Mutations in a nanobody against bacterial excinuclease ABC subunit C

A helical glutamine, offering hydrogen bonds amid several aromatic side chains, marked the site on bacterial excinuclease ABC subunit C. Every statement about binding here rests on computed structures and outcomes, with no experiment behind it.

The target sequence was: MKNVHQYYVYILASKIRGTLYIGMTNDLQRRVYEHKMGITKGFTSKYGVNKLIYFETFKDVNEAIEREKRLKKWNRAWKIELFEKNNPSWQDLAKDWYDDILTD

The starting nanobody was: EVQLVESGGGLVQAGGSLRLSCAASGFTIGNHLATWYRQAPGKEREWVAAIFADGVTYYADSVKGRFTISRDNSKNTVYLQMNSLKPEDTAVYYCNVPTLTPSGSTETYWGQGTQVTVSS

The two are predicted to dock like this:
């Protein structure tokens, strides 16, 4: 039986070297879809911050909450250093998840 | 080791029904977004329906009200119930699952496809 709950702390960008947003969710693929569709009213929809450039996975919700809080307090340079280690070109990790589901 | 196997395609008359299955092995399909795509000869691949891990579903306008995507986690299988089939639904149907790894990466899996032919 694989009834595993997963939690995600993630970073969105508007574009390469653009605006960053940090969030937490229990369903990353649905949450990123919502950001890309502009369903989530607020900062990310206002500034087009919808490209998934980084995520971390947790089994414990409290660890995810603490990680999110810590990352939000980091300065921009530290956030960039974190994700550029494995994603130096700021590629959208979700670029092929939705193909034609998203309409521009 | 990871495998997606589609089944349930076939020849059916217009107005008929088919149920497609996408059976996963080597990972838990219910933890991930699952999407049905289709591709007719000479046409670009188009998405059909999607189901998220939390059960939320979306449909292309061309199939709304006729097709239903669903999942049975006990069988590790995603389904596409296709009703009121039209000749324009004729295509190879593919199951697609973009997965999230614990290491912070993503890998996308595709099935082999199953042919659906709707005769007029």
């Amino acid at each position: 039986m694989k009834n595993v709950h997963q939690y995600y702390v993630y970073i969105l960008a508007s574009k390469i070297r653009g605006t960053l947003y940090i969030g937490m969710t229990n369903d990353l693929q649905r949450r990123v879809y919502e950001h890309k569709m502009g369903i989530t009213k607020g900062f990310t929809s206002k500034y087009g911050v919808n490209k998934l450039i980084y995520f971390e996975t947790f089994k414990d919700v409290n660890e995810a909450i603490e990680r999110e809080k810590r990352l939000k307090k980091w300065n921009r340079a530290w956030k960039i250093e974190l994700f550029e280690k494995n994603n130096p070109s700021w590629q959208d990790l979700a670029k092929d998840w939705y193909d034609d589901i998203l309409t521009d | 080791e990871v495998q997606l196997v589609e089944s349930g395609g076939g020849l059916v008359q217009a107005g008929g029904s088919l149920r497609l299955s996408c059976a996963a092995s080597g990972f838990t399909i219910g933890n991930h977004l699952a999407t049905w795509y289709r591709q007719a000869p000479g046409k670009e691949r188009e998405w059909v329906a999607a189901i998220f891990a939390d059960g939320v579903t979306y449909y292309a306008d061309s199939v709304k009200g006729r097709f239903t995507i669903s999942r049975d986690n006990s069988k590790n299988t995603v389904y596409l119930q296709m009703n009121s089939l039209k000749p324009e639904d004729t295509a190879v149907y593919y199951c697609n699952v973009p997965t999230l790894t614990p290491s912070g990466s993503t890998e996308t899996y595709w099935g082999q496809g199953t042919q659906v032919t709707v005769s007029s």

Numbering ran sequentially along each chain, following no antibody scheme. That glutamine, target Gln29, made hydrogen bonds involving the backbone with nanobody Leu33 and Pro98. CDR2 lay against target Asp27, Arg30 and Tyr33, CDR3 covered a hydrophobic patch around target Phe55 and Trp97, and the framework met target Asp99 and Ile101. Each design was compared with the best so far, the parent sequence.

The first design combined Y58V/L100M. In CDR2, Tyr58 had rested on target Tyr33, while Leu100 in CDR3 sat among target Tyr8, Leu28, Gln29, Phe55 and Trp97. The pair was expected to enhance affinity and became the parent sequence. Met100 kept the same partners, whereas Val58 only grazed target Tyr33 and Ile101. Nanobody Arg45 lost its salt bridge to target Asp99, and nanobody Phe52 its contact with target Tyr98. Flexible methionine may have fitted the patch better, but neither mutation was tested alone.

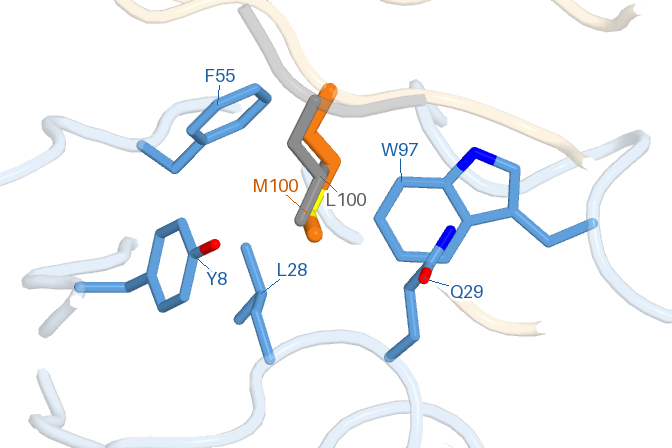
L100M, with the old side chain gray, the new one orange, and target Tyr8, Leu28, Gln29, Phe55 and Trp97 blue. Each close-up shows one of several predicted models, with close polar atoms joined by dashes; only those that persist from model to model count as bonds in the text.

T28Y replaced a CDR1 threonine that had no consistent target contact in the parent sequence. Expected affinity was about the same, and the mutation was dropped. Tyr28 reached target Met1 and Val4, but contact with a possibly mobile chain end seemed to be worth little.

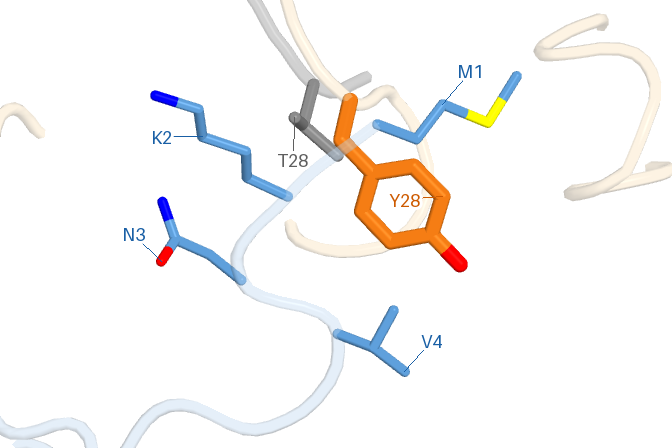
T28Y beside target Met1, Lys2, Asn3 and Val4.

Next, V58L lengthened the CDR2 valine that skimmed target Tyr33 and Ile101. This was expected to enhance affinity, and it was carried forward. Leu58 settled against target Tyr33, so the extra carbon probably supplied the reach needed to cover the ring.

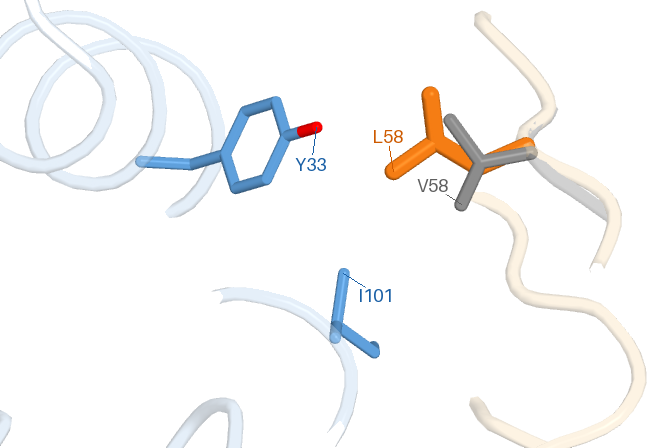
V58L with target Tyr33 and Ile101.

G30K/F52S/G104P altered all three loops. Phe52 in CDR2 had lain across target Gln29, Arg30 and Tyr33; Gly30 in CDR1 brushed target Asn3 and Val4, and Gly104 in CDR3 brushed target Phe55 and Leu93. The combination was expected to reduce affinity sharply and was discarded. No reliable pose emerged. Losing the phenyl ring was a plausible cause, though replacing either glycine could also have strained a loop.

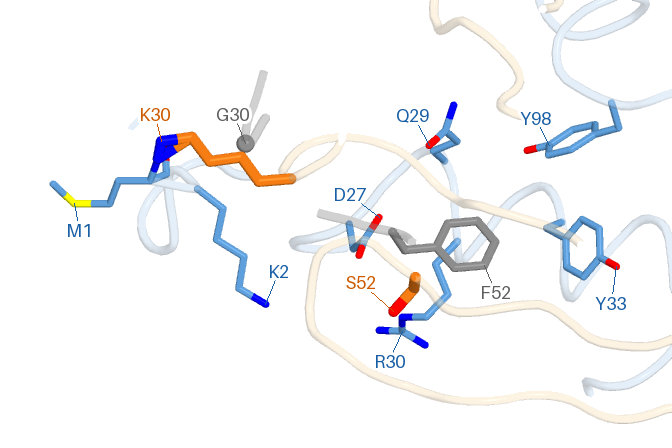
F52S and G30K, with target residues including Lys2, Gln29, Arg30 and Tyr33.

In G30S/D54T, the same lightly engaged CDR1 glycine changed along with Asp54 of CDR2. The aspartate had a salt bridge to target Arg30 and a backbone hydrogen bond with target Asp27, whose like charge lay close by. A large reduction in affinity was expected, so the parent sequence stood. The nanobody could not be placed with confidence, leaving no contacts to show whether one mutation or the pairing was responsible.

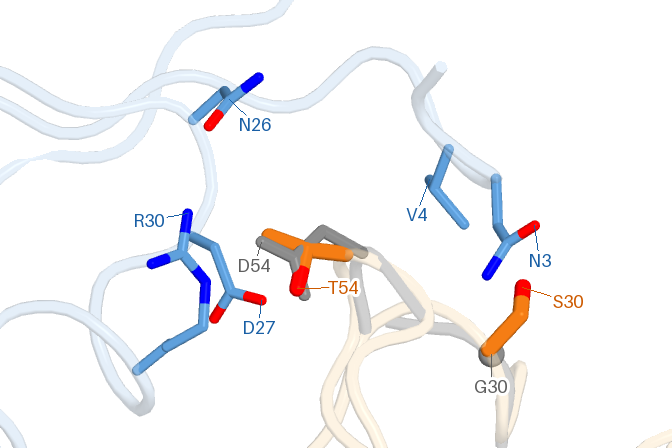
D54T and G30S overlaid on the parent pose, near target Asn3, Val4, Asp27 and Arg30.

A53I/V56T/G104K followed. In CDR2, Ala53 had shared a backbone hydrogen bond with target Asp27 and Val56 had leaned on target Arg30, while Gly104 in CDR3 lay at the fringe of the site. These mutations were expected to reduce affinity greatly and were not kept. The pose was uncertain. Crowding by isoleucine, a hydroxyl against the arginine's aliphatic stem, or lost glycine flexibility could each have contributed.

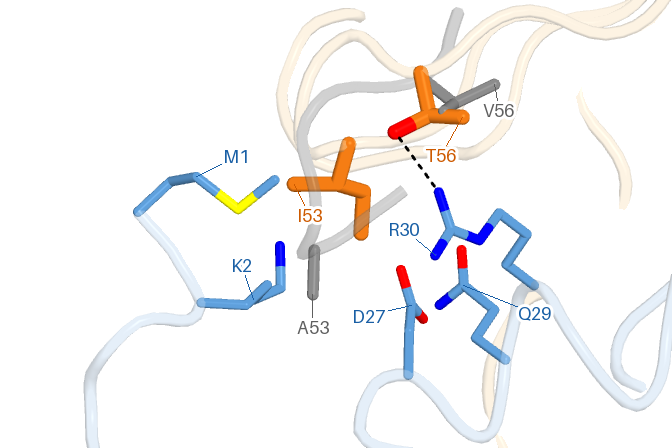
V56T and A53I, with target residues including Asp27, Gln29 and Arg30.

F52Q exchanged only the CDR2 ring that spanned target Gln29, Arg30 and Tyr33. Expected affinity fell steeply, and phenylalanine stayed. Although no dependable pose was found, this single mutation suggested that a polar amide could not replace a broad nonpolar face against the helix.

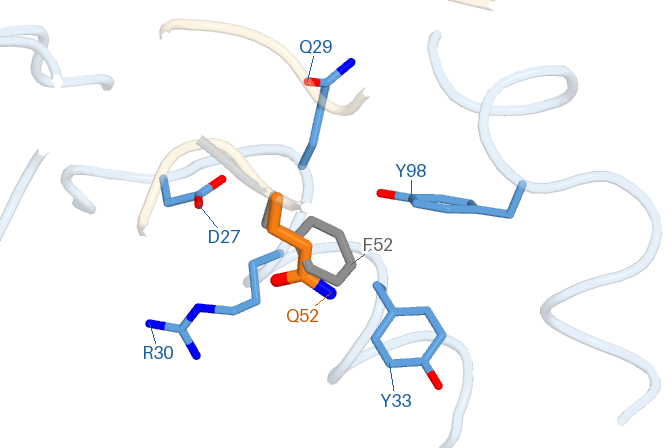
F52Q superimposed on the parent pose, with target Asp27, Gln29, Arg30, Tyr33 and Tyr98.

Another design carried H32F/D54T/S105R. His32 in CDR1 had made glancing contact with target Gln29, as had Ser105 in CDR3 with target Phe55, and nanobody Asp54 still faced target Asp27 and Arg30. Together they were expected to enhance affinity, and all three entered the parent sequence. Thr54 kept the backbone hydrogen bond and formed further hydrogen bonds to target Asp27 and Arg30. Phe32 only brushed target Tyr8 and Gln29, and Arg105 remained marginal. Relief of charge repulsion was an attractive explanation, but D54T had also been part of the unfavorable G30S/D54T. Either G30S had done that damage or the threonine's effect depended on its companions.

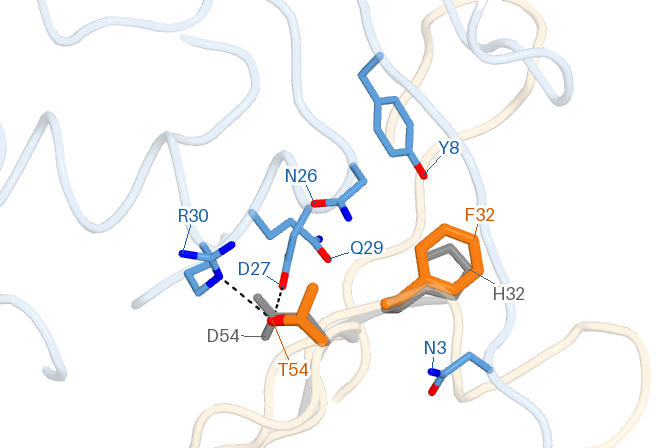
D54T and H32F, with target residues including Tyr8, Asp27, Gln29 and Arg30.

N31L/A50L put leucines in place of CDR1 Asn31, which lay against target Gln6, and CDR2 Ala50, which scarcely reached target Ile101. Affinity was expected to stay essentially level, so the parent sequence was retained. Leu31 contacted target Val4 as well as Gln6, and Leu50 met target Ile101 more fully. Meanwhile, nanobody Thr106 gained contact with target Phe55 but lost a hydrogen bond to target Trp97, one that had appeared with V58L. The gains and losses may have cancelled.

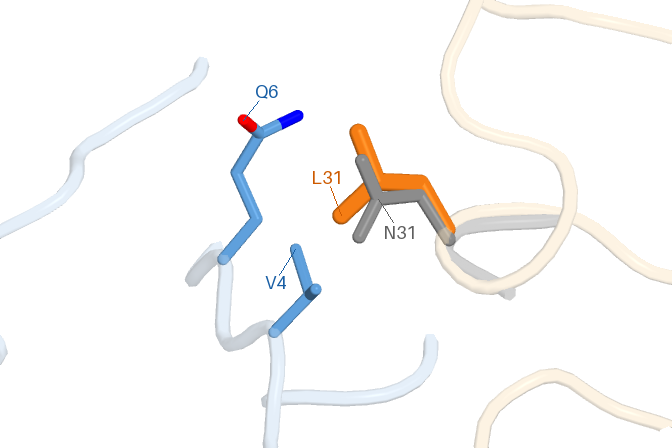
N31L next to target Val4 and Gln6.

L33Q/T54H changed two hydrogen-bonding positions. Besides its backbone bond, Leu33 in CDR1 had nestled against target Gln29 and Tyr98, while Thr54 in CDR2 bridged target Asp27 and Arg30. The design was expected to reduce affinity severely and was set aside. It gave no trustworthy pose. Glutamine may have been too polar for the leucine's place, or histidine too bulky to reproduce the threonine's bonds.

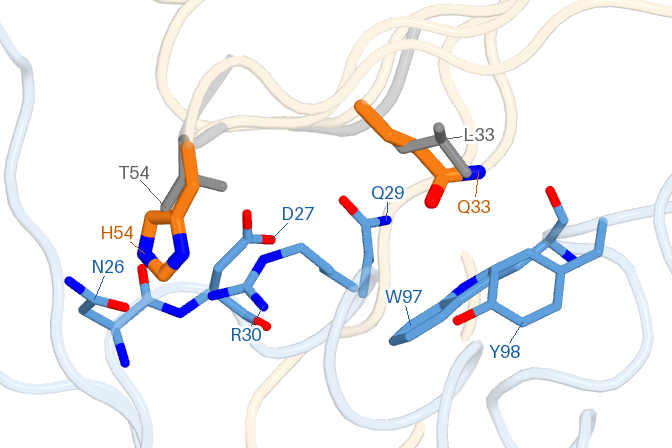
T54H and L33Q laid onto the parent pose, near target Asp27, Gln29, Arg30, Trp97 and Tyr98.

With L33T/T101L, that same leucine was mutated alongside CDR3 Thr101, which lightly touched target Phe55 and Thr57. Much lower affinity was expected, and neither mutation was adopted. The binding geometry was unresolved. Both polar replacements for Leu33 had now fared badly, hinting at a need for hydrophobic bulk there, though each came with a second mutation.

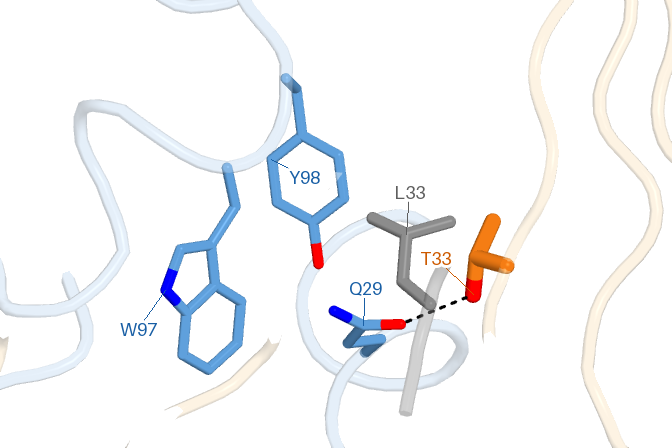
L33T with target Gln29, Trp97 and Tyr98.

F32G/T106V removed the CDR1 ring that skirted target Tyr8 and Gln29, and replaced the CDR3 threonine that lay on target Trp97 and hydrogen-bonded to it. This pair was expected to reduce affinity substantially and was rejected. No convincing complex was obtained. Valine has threonine's shape without its hydroxyl, and glycine could have loosened CDR1, but the two effects could not be separated.

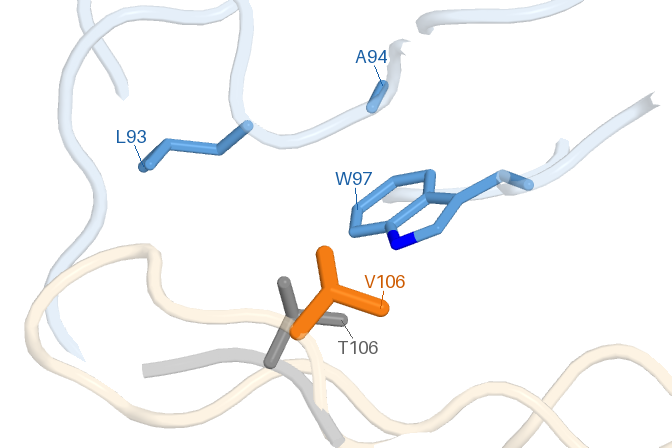
T106V placed on the parent pose, beside target Leu93, Ala94 and Trp97.

F32V changed that lightly contacting CDR1 phenylalanine by itself. Here the expectation was a large loss of affinity, so Phe32 remained. The pose was indeterminate, and the ring's sparse target contacts did not explain the loss. It may have supported the loop's shape, a role that neither valine nor glycine would readily fill.

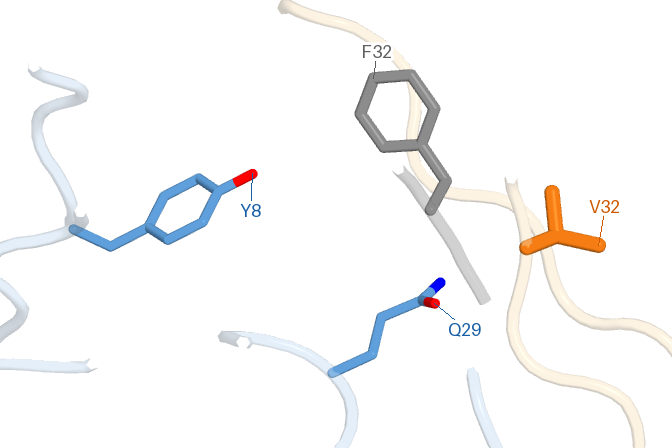
F32V near target Tyr8 and Gln29.

R105G stripped the side chain from a CDR3 arginine that just reached target Phe55. No appreciable change in affinity was expected, and the parent sequence kept arginine. Gly105 grazed the same residue, while nanobody Thr106 again traded its hydrogen bond with target Trp97 for contact with target Phe55. The arginine therefore seemed to have contributed little to the gain from H32F/D54T/S105R.

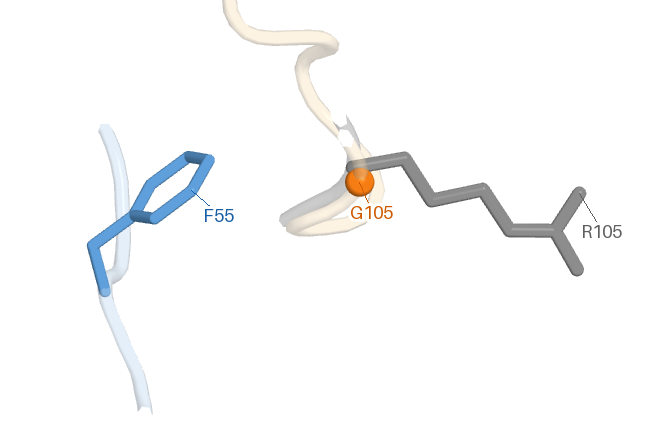
R105G alongside target Phe55.

F52M put methionine where the CDR2 phenylalanine covered target Gln29, Arg30 and Tyr33. The mutation was expected to reduce affinity strongly and went no further. No pose could be assigned with confidence. Taken with the serine and glutamine designs, this implied that hydrophobicity alone was insufficient and that the flat, rigid ring mattered.

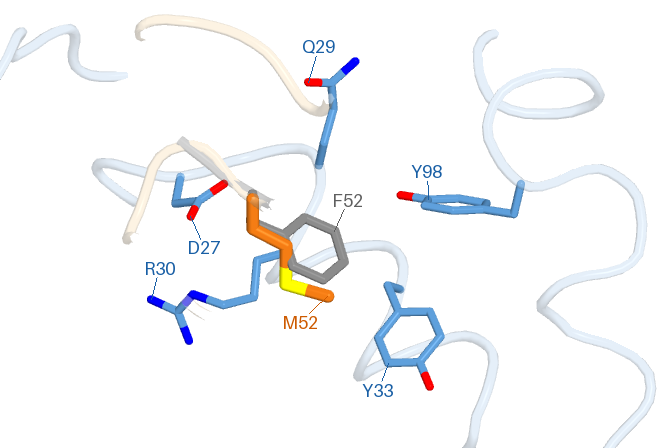
F52M overlaid on the parent pose, with target Asp27, Gln29, Arg30, Tyr33 and Tyr98.

P98W replaced the CDR3 proline that sat against target Trp97 and shared a backbone hydrogen bond with target Gln29. A steep drop in affinity was expected, and proline was retained. The model offered no secure placement. An indole may have been too large for the space, or the loop may have needed proline's restraint.

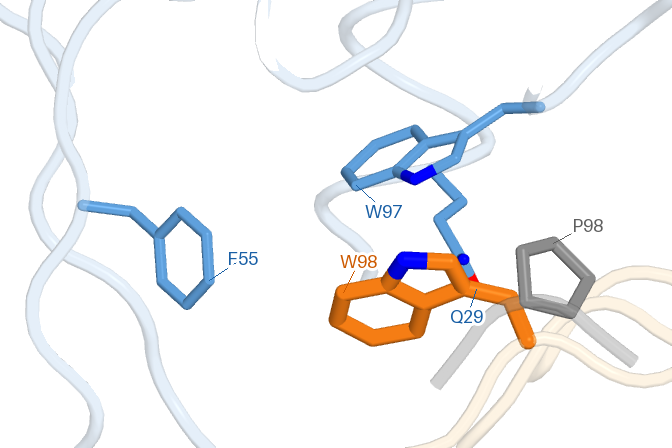
P98W superimposed on the parent pose, with target Gln29, Phe55 and Trp97.

T28N/P98A/T101V changed the same proline together with CDR1 Thr28, which had no stable partner, and CDR3 Thr101, at the edge of target Phe55 and Thr57. The three were expected to reduce affinity heavily and were not carried forward. The nanobody shifted, and none of the new residues held a steady contact. Its framework lost the Arg45 salt bridge to target Asp99, which the parent sequence had regained, and the Trp47 backbone hydrogen bond with target Asp100. A role for proline in shaping CDR3 would fit both this design and P98W, although the alanine was not tested alone.

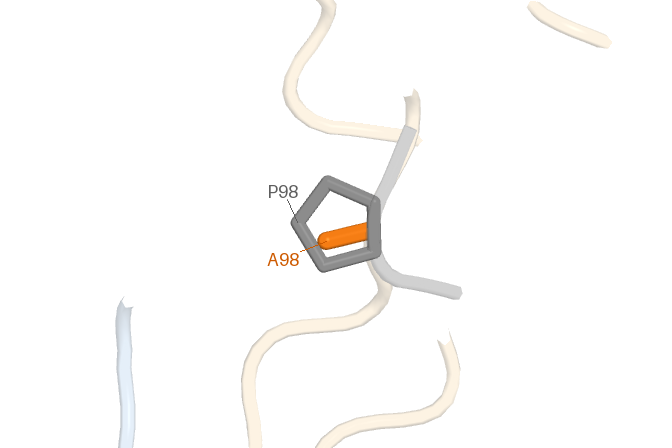
P98A, with the parent nanobody laid onto the new pose and no target residue near enough to draw.

The best design overall was the one produced by H32F/D54T/S105R. It differed from the start by H32F/D54T/Y58L/L100M/S105R, had a confidently modelled interface, and was expected to have greatly enhanced affinity.

Its sequence was: EVQLVESGGGLVQAGGSLRLSCAASGFTIGNFLATWYRQAPGKEREWVAAIFATGVTLYADSVKGRFTISRDNSKNTVYLQMNSLKPEDTAVYYCNVPTMTPSGRTETYWGQGTQVTVSS

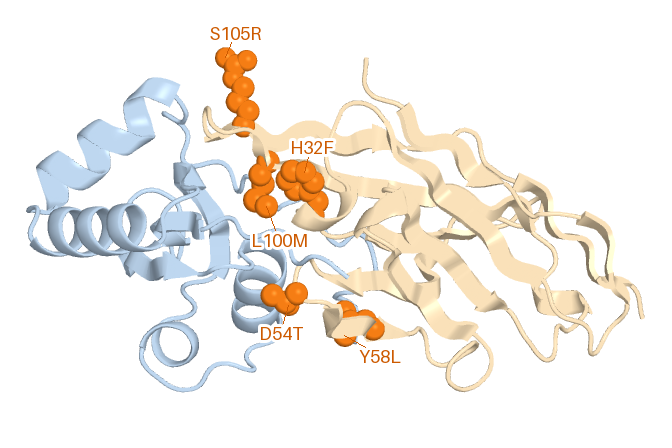
The whole final complex, with the target pale blue, the nanobody pale orange and the side chains that differ from the start as orange spheres.

The predictions favored a binder that surrounded target Gln29 with nonpolar side chains and backbone hydrogen bonds. On the nanobody, that meant leucine at 33, proline at 98 and, on the clearest evidence, phenylalanine at 52. Methionine at 100 covered the target's aromatic patch, Thr106 lay on target Trp97, and leucine at 58 outperformed valine against target Tyr33. Facing target Asp27 and Arg30, the favored design had a small, neutral hydrogen-bonding threonine at 54 with valine nearby at 56, though neither Thr54 nor Met100 was assessed in isolation. Framework Tyr37, Arg45 and Trp47 held the target loop from Asp99 to Ile101.

The predictions argued against removing the nanobody's rings at 32 and 52 or its proline at 98 and, less certainly, against polar residues at 33 or replacing the glycines at 30 and 104. Extra contacts from positions 28, 31 and 50 brought no expected gain in affinity, whereas Phe32 mattered despite hardly meeting the target, so contact alone was a poor guide to which side chains to keep.